# Mutating a minibinder against a Chromobacterium violaceum endonuclease

The site on this DNA/RNA non-specific endonuclease from Chromobacterium violaceum posed a mixed chemical problem. Tryptophan and phenylalanine rings lay among charged and polar groups, so a binder had to cover nonpolar surface without stranding its polar neighbors away from water. All structures and binding changes described here were predicted by computation, not measured.

Target sequence: MMQSTIHYGSPRRHDCGVSVRASLYGSEKNALAAMGKSPPASRPNWWSAMKGLSAGIQSFAEHYMVQGHLLNHHIGGGDTMDNLTPITKSANTKMLNFFEKDAKNAIAAGDNIDYSVEADYSGTAPTAAALAGANLSTADKITLNGSGYMDYFCRWIKAETDVYSAAGALKSSSNTLWVSNEAS

Starting 70-residue minibinder: MPRRSKFELRAEARATSSPGGDAWAELLRLIREANAEGDRGAMSARGQRLVRQKDRLFDQIEREERRALQ

Co-folded model of the target and the binder:
Amino acid sequence: MMQSTIHYGSPRRHDCGVSVRASLYGSEKNALAAMGKSPPASRPNWWSAMKGLSAGIQSFAEHYMVQGHLLNHHIGGGDTMDNLTPITKSANTKMLNFFEKDAKNAIAAGDNIDYSVEADYSGTAPTAAALAGANLSTADKITLNGSGYMDYFCRWIKAETDVYSAAGALKSSSNTLWVSNEAS
Amino acid sequence: MPRRSKFELRAEARATSSPGGDAWAELLRLIREANAEGDRGAMSARGQRLVRQKDRLFDQIEREERRALQ
């Protein structure tokens, strides 16, 4: 049995993952990598809903939205809806650069980490203008905004990690890191 | 209290040592101010603006660094 543990938050929001907390051991890096999965080709509810609204909204969903992993797949994050939440490609890039790259590198180096990511659904859903920016026409923003599907998307993602040596000494920790779920 | 993340440590090093150091220093300032707004509980209009600003600045820094590596 692995020492590493992964706990997904419950309940999901509109079948979207909401959080993960994990205690990950660098000594298990190969097992964690083997557990990890890229998102499947299957269509989650938010993707199908957006595709049904207009050709422009379908194109936006296909080119600018991703099934974002809450736990990065290189360090054990699966392809189930517990681990997937709809985010923009822009937000995904920020998550990678501000947070996930360092978590991956710590595990690869043999360090241990406490890892926490939350898709923040606690506030008002994003507007179509915030989510899409210049990637949708004004007409499509109106259509999407009035669709009833905006609450499928979190407003923000927040992340925290502590990094420990293999011997258990704390090496680094973070404040809460916020990333906007929007185009740009 | 809270310790600095590895990203923050890299940003601090970049702020003091590179031609783009002023942009890295500003990014770090925005990150810290945005986090302080979130730490007060609710994401205020000011907090939302700060998070958007730091995300846009990071995109600008990334574009400029990619261009410099060509």
């Amino acid at each position: 049995m692995m020492q590493s543990t992964i706990h997904y938050g419950s309940p999901r929001r509109h079948d979207c993952g909401v959080s993960v907390r994990a205690s990950l051991y660098g000594s298990e890096k190969n097992a964690l990598a083997a557990m990890g999965k890229s998102p499947p080709a299957s269509r989650p509810n938010w993707w199908s809903a957006m595709k049904g609204l207009s050709a422009g909204i379908q194109s936006f969903a296909e080119h600018y939205m991703v099934q974002g992993h809450l736990l990065n797949h290189h360090i054990g994050g699966g392809d189930t809806m517990d681990n997937l939440t709809p985010i923009t490609k822009s937000a995904n890039t920020k998550m990678l650069n501000f947070f996930e790259k360092d978590a991956k590198n710590a595990i690869a180096a043999g360090d241990n980490i406490d890892y926490s990511v939350e898709a923040d659904y606690s506030g008002t859903a994003p507007t179509a203008a915030a989510l899409a920016g210049a990637n949708l026409s004004t007409a499509d923003k109106i259509t999407l905004n009035g669709s009833g599907y905006m609450d499928y998307f979190c407003r923000w993602i927040k992340a925290e990690t502590d990094v420990y040596s293999a011997a258990g000494a704390l090496k680094s920790s973070s404040n809460t890191l916020w990333v906007s779920n929007e185009a740009s | 209290m809270p310790r600095r993340s590895k990203f923050e440590l890299r940003a601090e090093a970049r702020a003091t040592s590179s031609p783009g150091g002023d942009a890295w220093a500003e990014l770090l300032r925005l990150i810290r101010e945005a986090n302080a707004e979130g730490d007060r509980g609710a994401m205020s209009a000011r907090g939302q603006r700060l998070v958007r600003q730091k995300d846009r600045l990071f995109d600008q820094i990334e574009r400029e660094e990619r261009r410099a590596l060509q």

In the starting model, the binder's third helix supplied most of the interface, helped by the first helix and a loop. Each variant was made from the reference, meaning the best design so far, and compared with it.

## N35L, G38W and D59Y

The combination of N35L, G38W and D59Y was computed to be unfavorable. Binder Asp59, in helix 3, had formed a salt bridge with target Lys94, while Asn35 in helix 2 and Gly38 in the following loop only grazed the target. The variant could not be placed reliably. Losing the salt bridge may have mattered, but so may the added bulk.

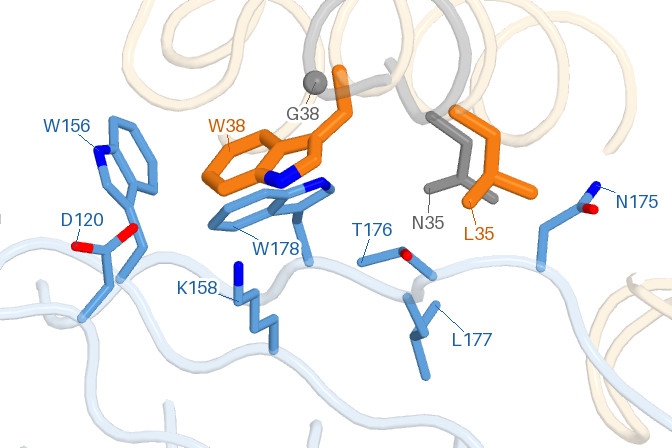
G38W and N35L are overlaid on the reference pose, with old side chains in gray, new ones in orange and target residues, including Asn175 and Trp178, in blue. Only one of the repeated predictions is pictured each time, with dashes for its possible hydrogen bonds; only those that persist from model to model count as bonds in the text.

## G38K, D39T and R56Q

Together, G38K, D39T and R56Q were computed to be unfavorable. The binder's loop residues Gly38 and Asp39 had brushed target Trp178 and Thr176, respectively, and Arg56 in helix 3 had no stable partner. These sparse contacts did not explain the result, and the variant's binding mode was uncertain.

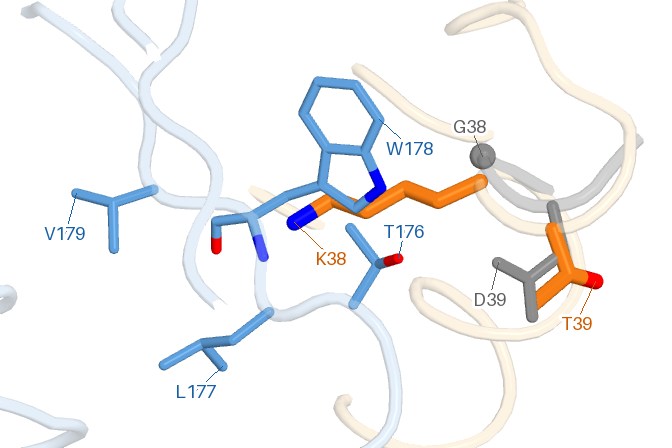
G38K and D39T are shown on the reference pose near target Thr176 and Trp178.

## D39A and M43Q

Pairing D39A with M43Q gave an unfavorable computed change. In the binder's loop, Met43 had rested against target Trp156 and Trp178, whereas Asp39 was peripheral. No dependable complex emerged, but a polar amide plausibly suited those rings less well than methionine's thioether.

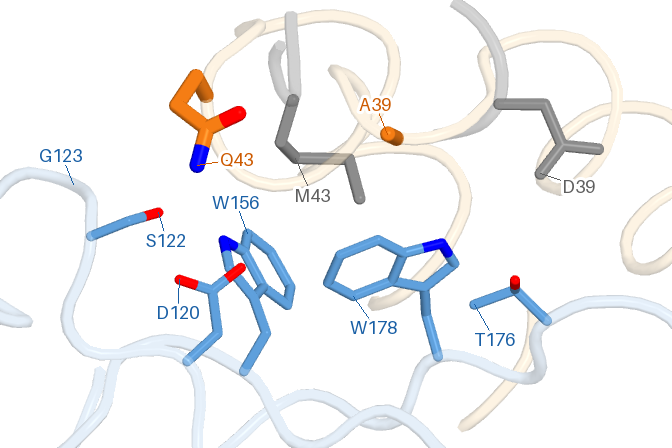
M43Q and D39A are superimposed on the reference pose with target Trp156, Thr176 and Trp178.

## D55H

On its own, D55H was computed to be unfavorable. Binder Asp55, in helix 3, had lain against target Lys94 and hydrogen-bonded to both the backbone and side chain of target Ser180. The histidine's contacts were unresolved. In this background, it presumably failed to make up for the carboxylate's interactions.

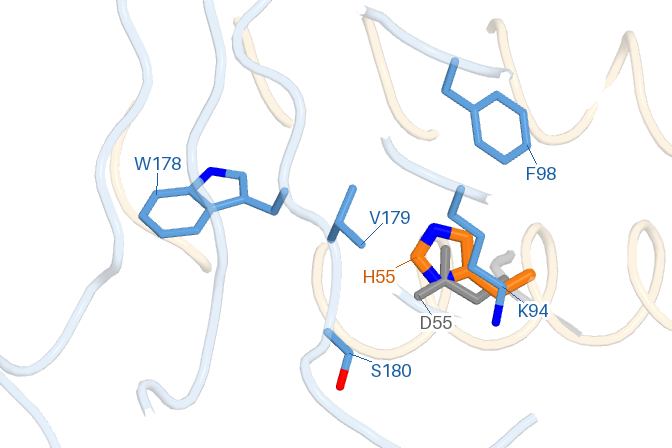
D55H is shown with target Lys94, Phe98 and Ser180.

## K6N, D55A and E62K

The prediction for K6N, D55A and E62K was unfavorable. Binder Lys6, in helix 1, had hardly reached target Asp102, and Glu62 in helix 3 made no lasting contact. Alanine cannot reproduce the hydrogen bonds from binder Asp55 to target Ser180, which made D55A a suspect, although the mutations were not separated and the pose was uncertain.

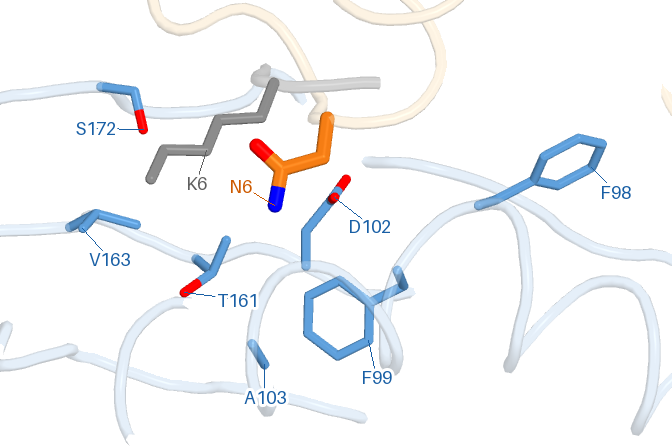
K6N is drawn on the reference pose beside target Asp102, Val163 and Ser172.

## M43P and Q53E

M43P with Q53E was computed to be unfavorable. Binder Gln53, in helix 3, had no regular target partner, so the more obvious loss was methionine's packing on the target tryptophans. Proline is shorter and restricts the backbone, and may have reshaped the loop. No reliable pose was available to check this.

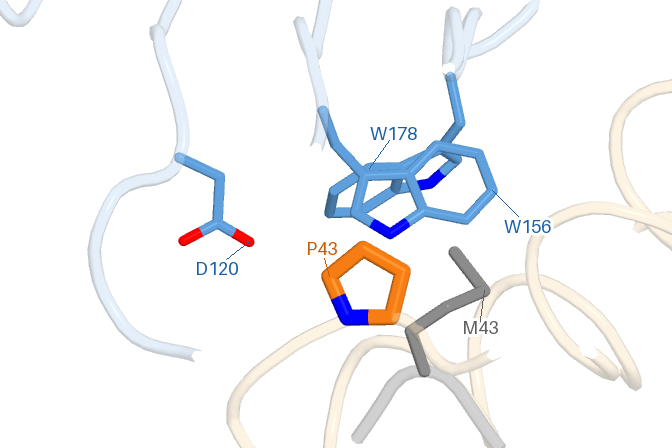
M43P appears with target Asp120, Trp156 and Trp178.

## P2K

The mutation P2K was computed to be roughly neutral and was not kept. Pro2, in the binder's N-terminal loop, had only skimmed target Asn175. Lysine's placement was uncertain, but the outcome fitted a position at the margin of the interface.

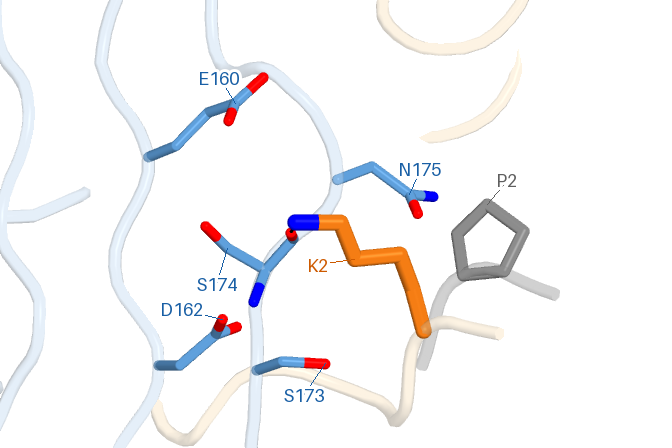
P2K is shown near target Ser173, Ser174 and Asn175.

## R3E and R52H

An unfavorable change was computed for R3E with R52H. Binder Arg52, in helix 3, had formed a salt bridge with target Glu182, while Arg3 in the N-terminal loop lightly touched target Ser173. Histidine, shorter and mostly uncharged, would probably weaken that bridge. With no trustworthy pose, the charge reversal at position 3 also remained a possible cause.

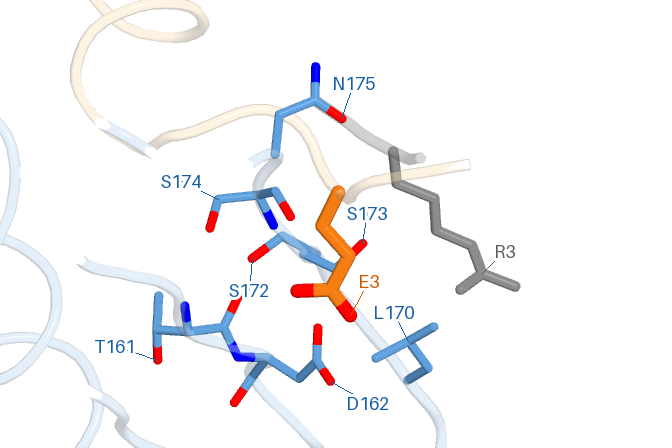
R3E is overlaid on the reference pose alongside target Ser172, Ser173 and Ser174.

## F58L

The single mutation F58L was computed to be unfavorable. Binder Phe58, in helix 3, had packed against Asn97 and Phe98 on a target helix. The new contacts could not be assigned. Because leucine is also hydrophobic, the result suggested that the ring's reach or flat shape mattered.

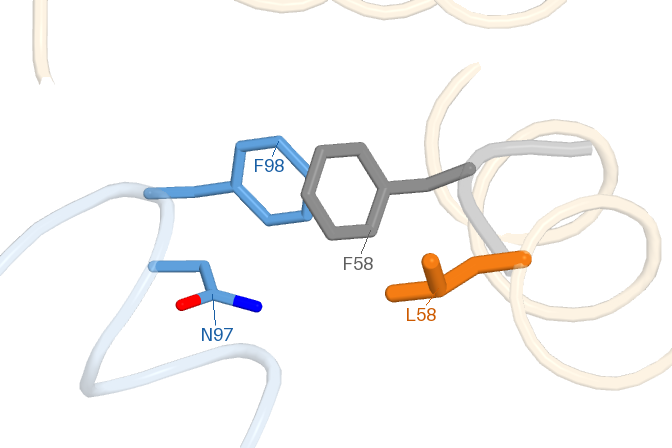
F58L is drawn with target Asn97 and Phe98.

## M43G

For M43G, the computed effect was unfavorable. It removed the binder side chain that had spanned target Trp156 and Trp178, and left no well-defined complex. This variant isolated position 43, although lost packing and greater loop flexibility could both have contributed.

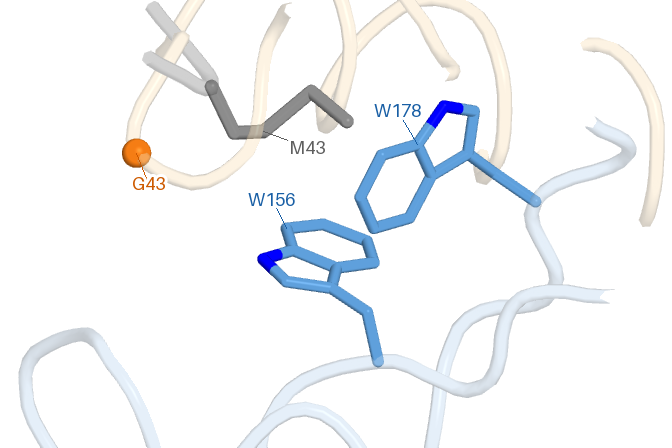
M43G is shown on the reference pose next to target Trp156 and Trp178.

## N35M and M43V

N35M and M43V were jointly computed to be unfavorable, so the starting design remained the reference. Binder Asn35 had made glancing contact with target Asn175, Thr176 and Leu177. The variant's pose was unresolved, but short, branched valine may have lacked methionine's reach toward the target tryptophans.

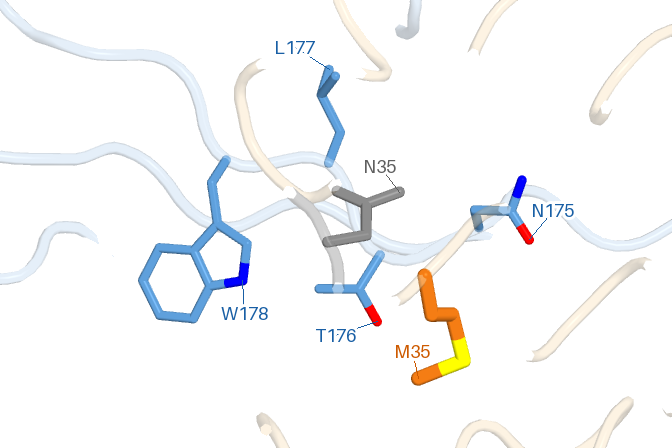
N35M appears beside target Asn175, Thr176, Leu177 and Trp178.

## R4Q, G38D and F58Y

The combination of R4Q, G38D and F58Y was computed to be strongly favorable and became the reference. Where binder Arg4 had lacked a stable contact, Gln4 made a backbone-to-backbone hydrogen bond with Ser173 in a target strand. Binder Asp38 packed against and hydrogen-bonded to target Trp178, which glycine had only grazed. Binder Tyr58 kept the contact with target Phe98, reached Lys94 and hydrogen-bonded to Asn97. Elsewhere, binder Val51 lost contact with target Val179.

A carboxylate can accept a hydrogen bond from an indole NH, and tyrosine adds a hydroxyl while preserving the ring. Both plausibly suited this mixed surface, but no single mutation could be credited.

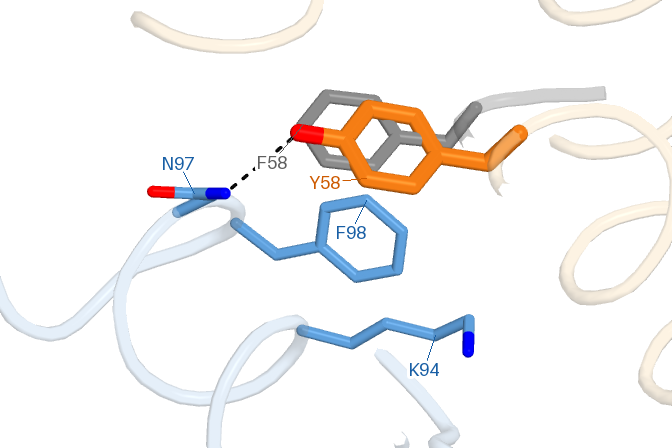
F58Y is shown with target Lys94, Asn97 and Phe98.

## A42R

A large favorable change was computed for A42R, which was carried forward. Neither alanine nor arginine at this binder loop position made a persistent target contact, but the backbone of neighboring Gly41 gained a hydrogen bond to target Lys158. Direct contacts did not explain the gain, which may have come from an altered loop conformation.

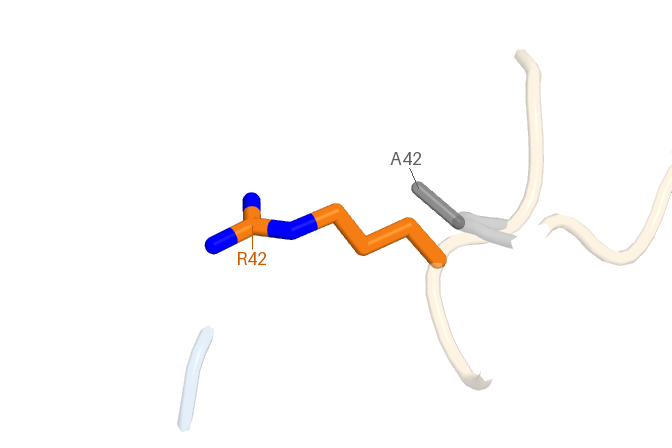
A42R is shown with no target residue close enough to draw.

## F7L and M43L

F7L with M43L was computed to be strongly unfavorable, and the reference stayed unchanged. Binder Phe7, in helix 1, had packed against target Phe98 and made a backbone hydrogen bond to target Asp102. Binder Met43 had leaned on target Trp178. The variant had no credible pose. Leucine preserved hydrophobicity at both positions, so shape probably mattered at one or both.

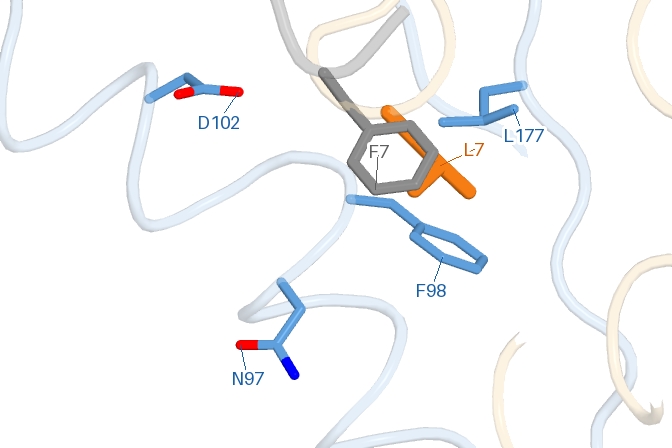
F7L is superimposed on the reference pose near target Phe98 and Asp102.

## K6L and D55H

Together, K6L and D55H were computed to be favorable, and both were kept. Binder Lys6 had touched target Asp102 but sat near the like charge of target Lys171. Leu6 removed that pairing and packed against target Asp102, Val163 and Ser172. Binder His55 gave up the hydrogen bond to target Ser180, stayed against Lys94 and added contacts with Phe98 and Val179.

Binder Gln4 and Gln48 gained hydrogen bonds to target Ser172 and Arg155, respectively, and binder Met43 regained target Trp156. The backbone hydrogen bonds from binder Phe7 and Gly41 disappeared, as did the packing of binder Arg52 on target Trp156.

D55H alone had been unfavorable in the starting design. Either the changed background accommodated histidine, or K6L outweighed its cost.

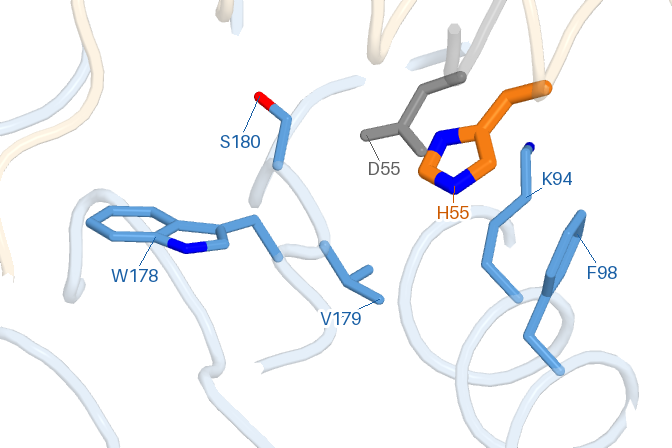
D55H is drawn among target Lys94, Phe98, Val179 and Ser180.

## R4Q, K6L, G38D, A42R, D55H and F58Y combined

The best design carried these six mutations. It was computed to be far more favorable than the start, and its interface was predicted with confidence.

Final sequence: MPRQSLFELRAEARATSSPGGDAWAELLRLIREANAEDDRGRMSARGQRLVRQKHRLYDQIEREERRALQ

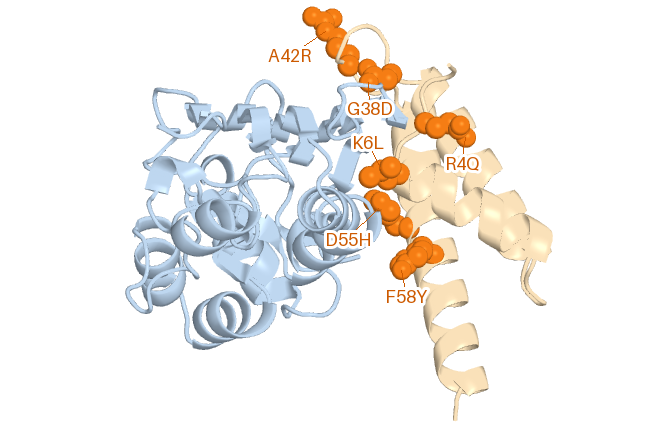
The whole final complex is shown with the target in pale blue, the binder in pale orange and the side chains that differ from the start as orange spheres.

## What the predictions favored

The predictions favored well-shaped packing on two aromatic patches of the target. Phe98 was covered by binder Phe7, His55 and Tyr58, while Trp156 and Trp178 were covered by binder Met43, flanked by Gln48 and Val51. An aromatic ring at position 58 and a long, flexible, nonpolar side chain at 43 had the clearest support.

Around these patches, the best model kept salt bridges from binder Arg10, Arg52 and Asp59 to target Asp102, Glu182 and Lys94, respectively. It also had backbone hydrogen bonding at binder position 4, a nonpolar side chain at 6 and a hydrogen-bond acceptor at 38, each introduced alongside other mutations. Arginine at 42 helped by itself, apparently indirectly.

The predictions argued against replacing Met43 or exchanging the interface rings for leucine and, less directly, against removing salt bridges. Position 55 was best judged together with the rest of the sequence.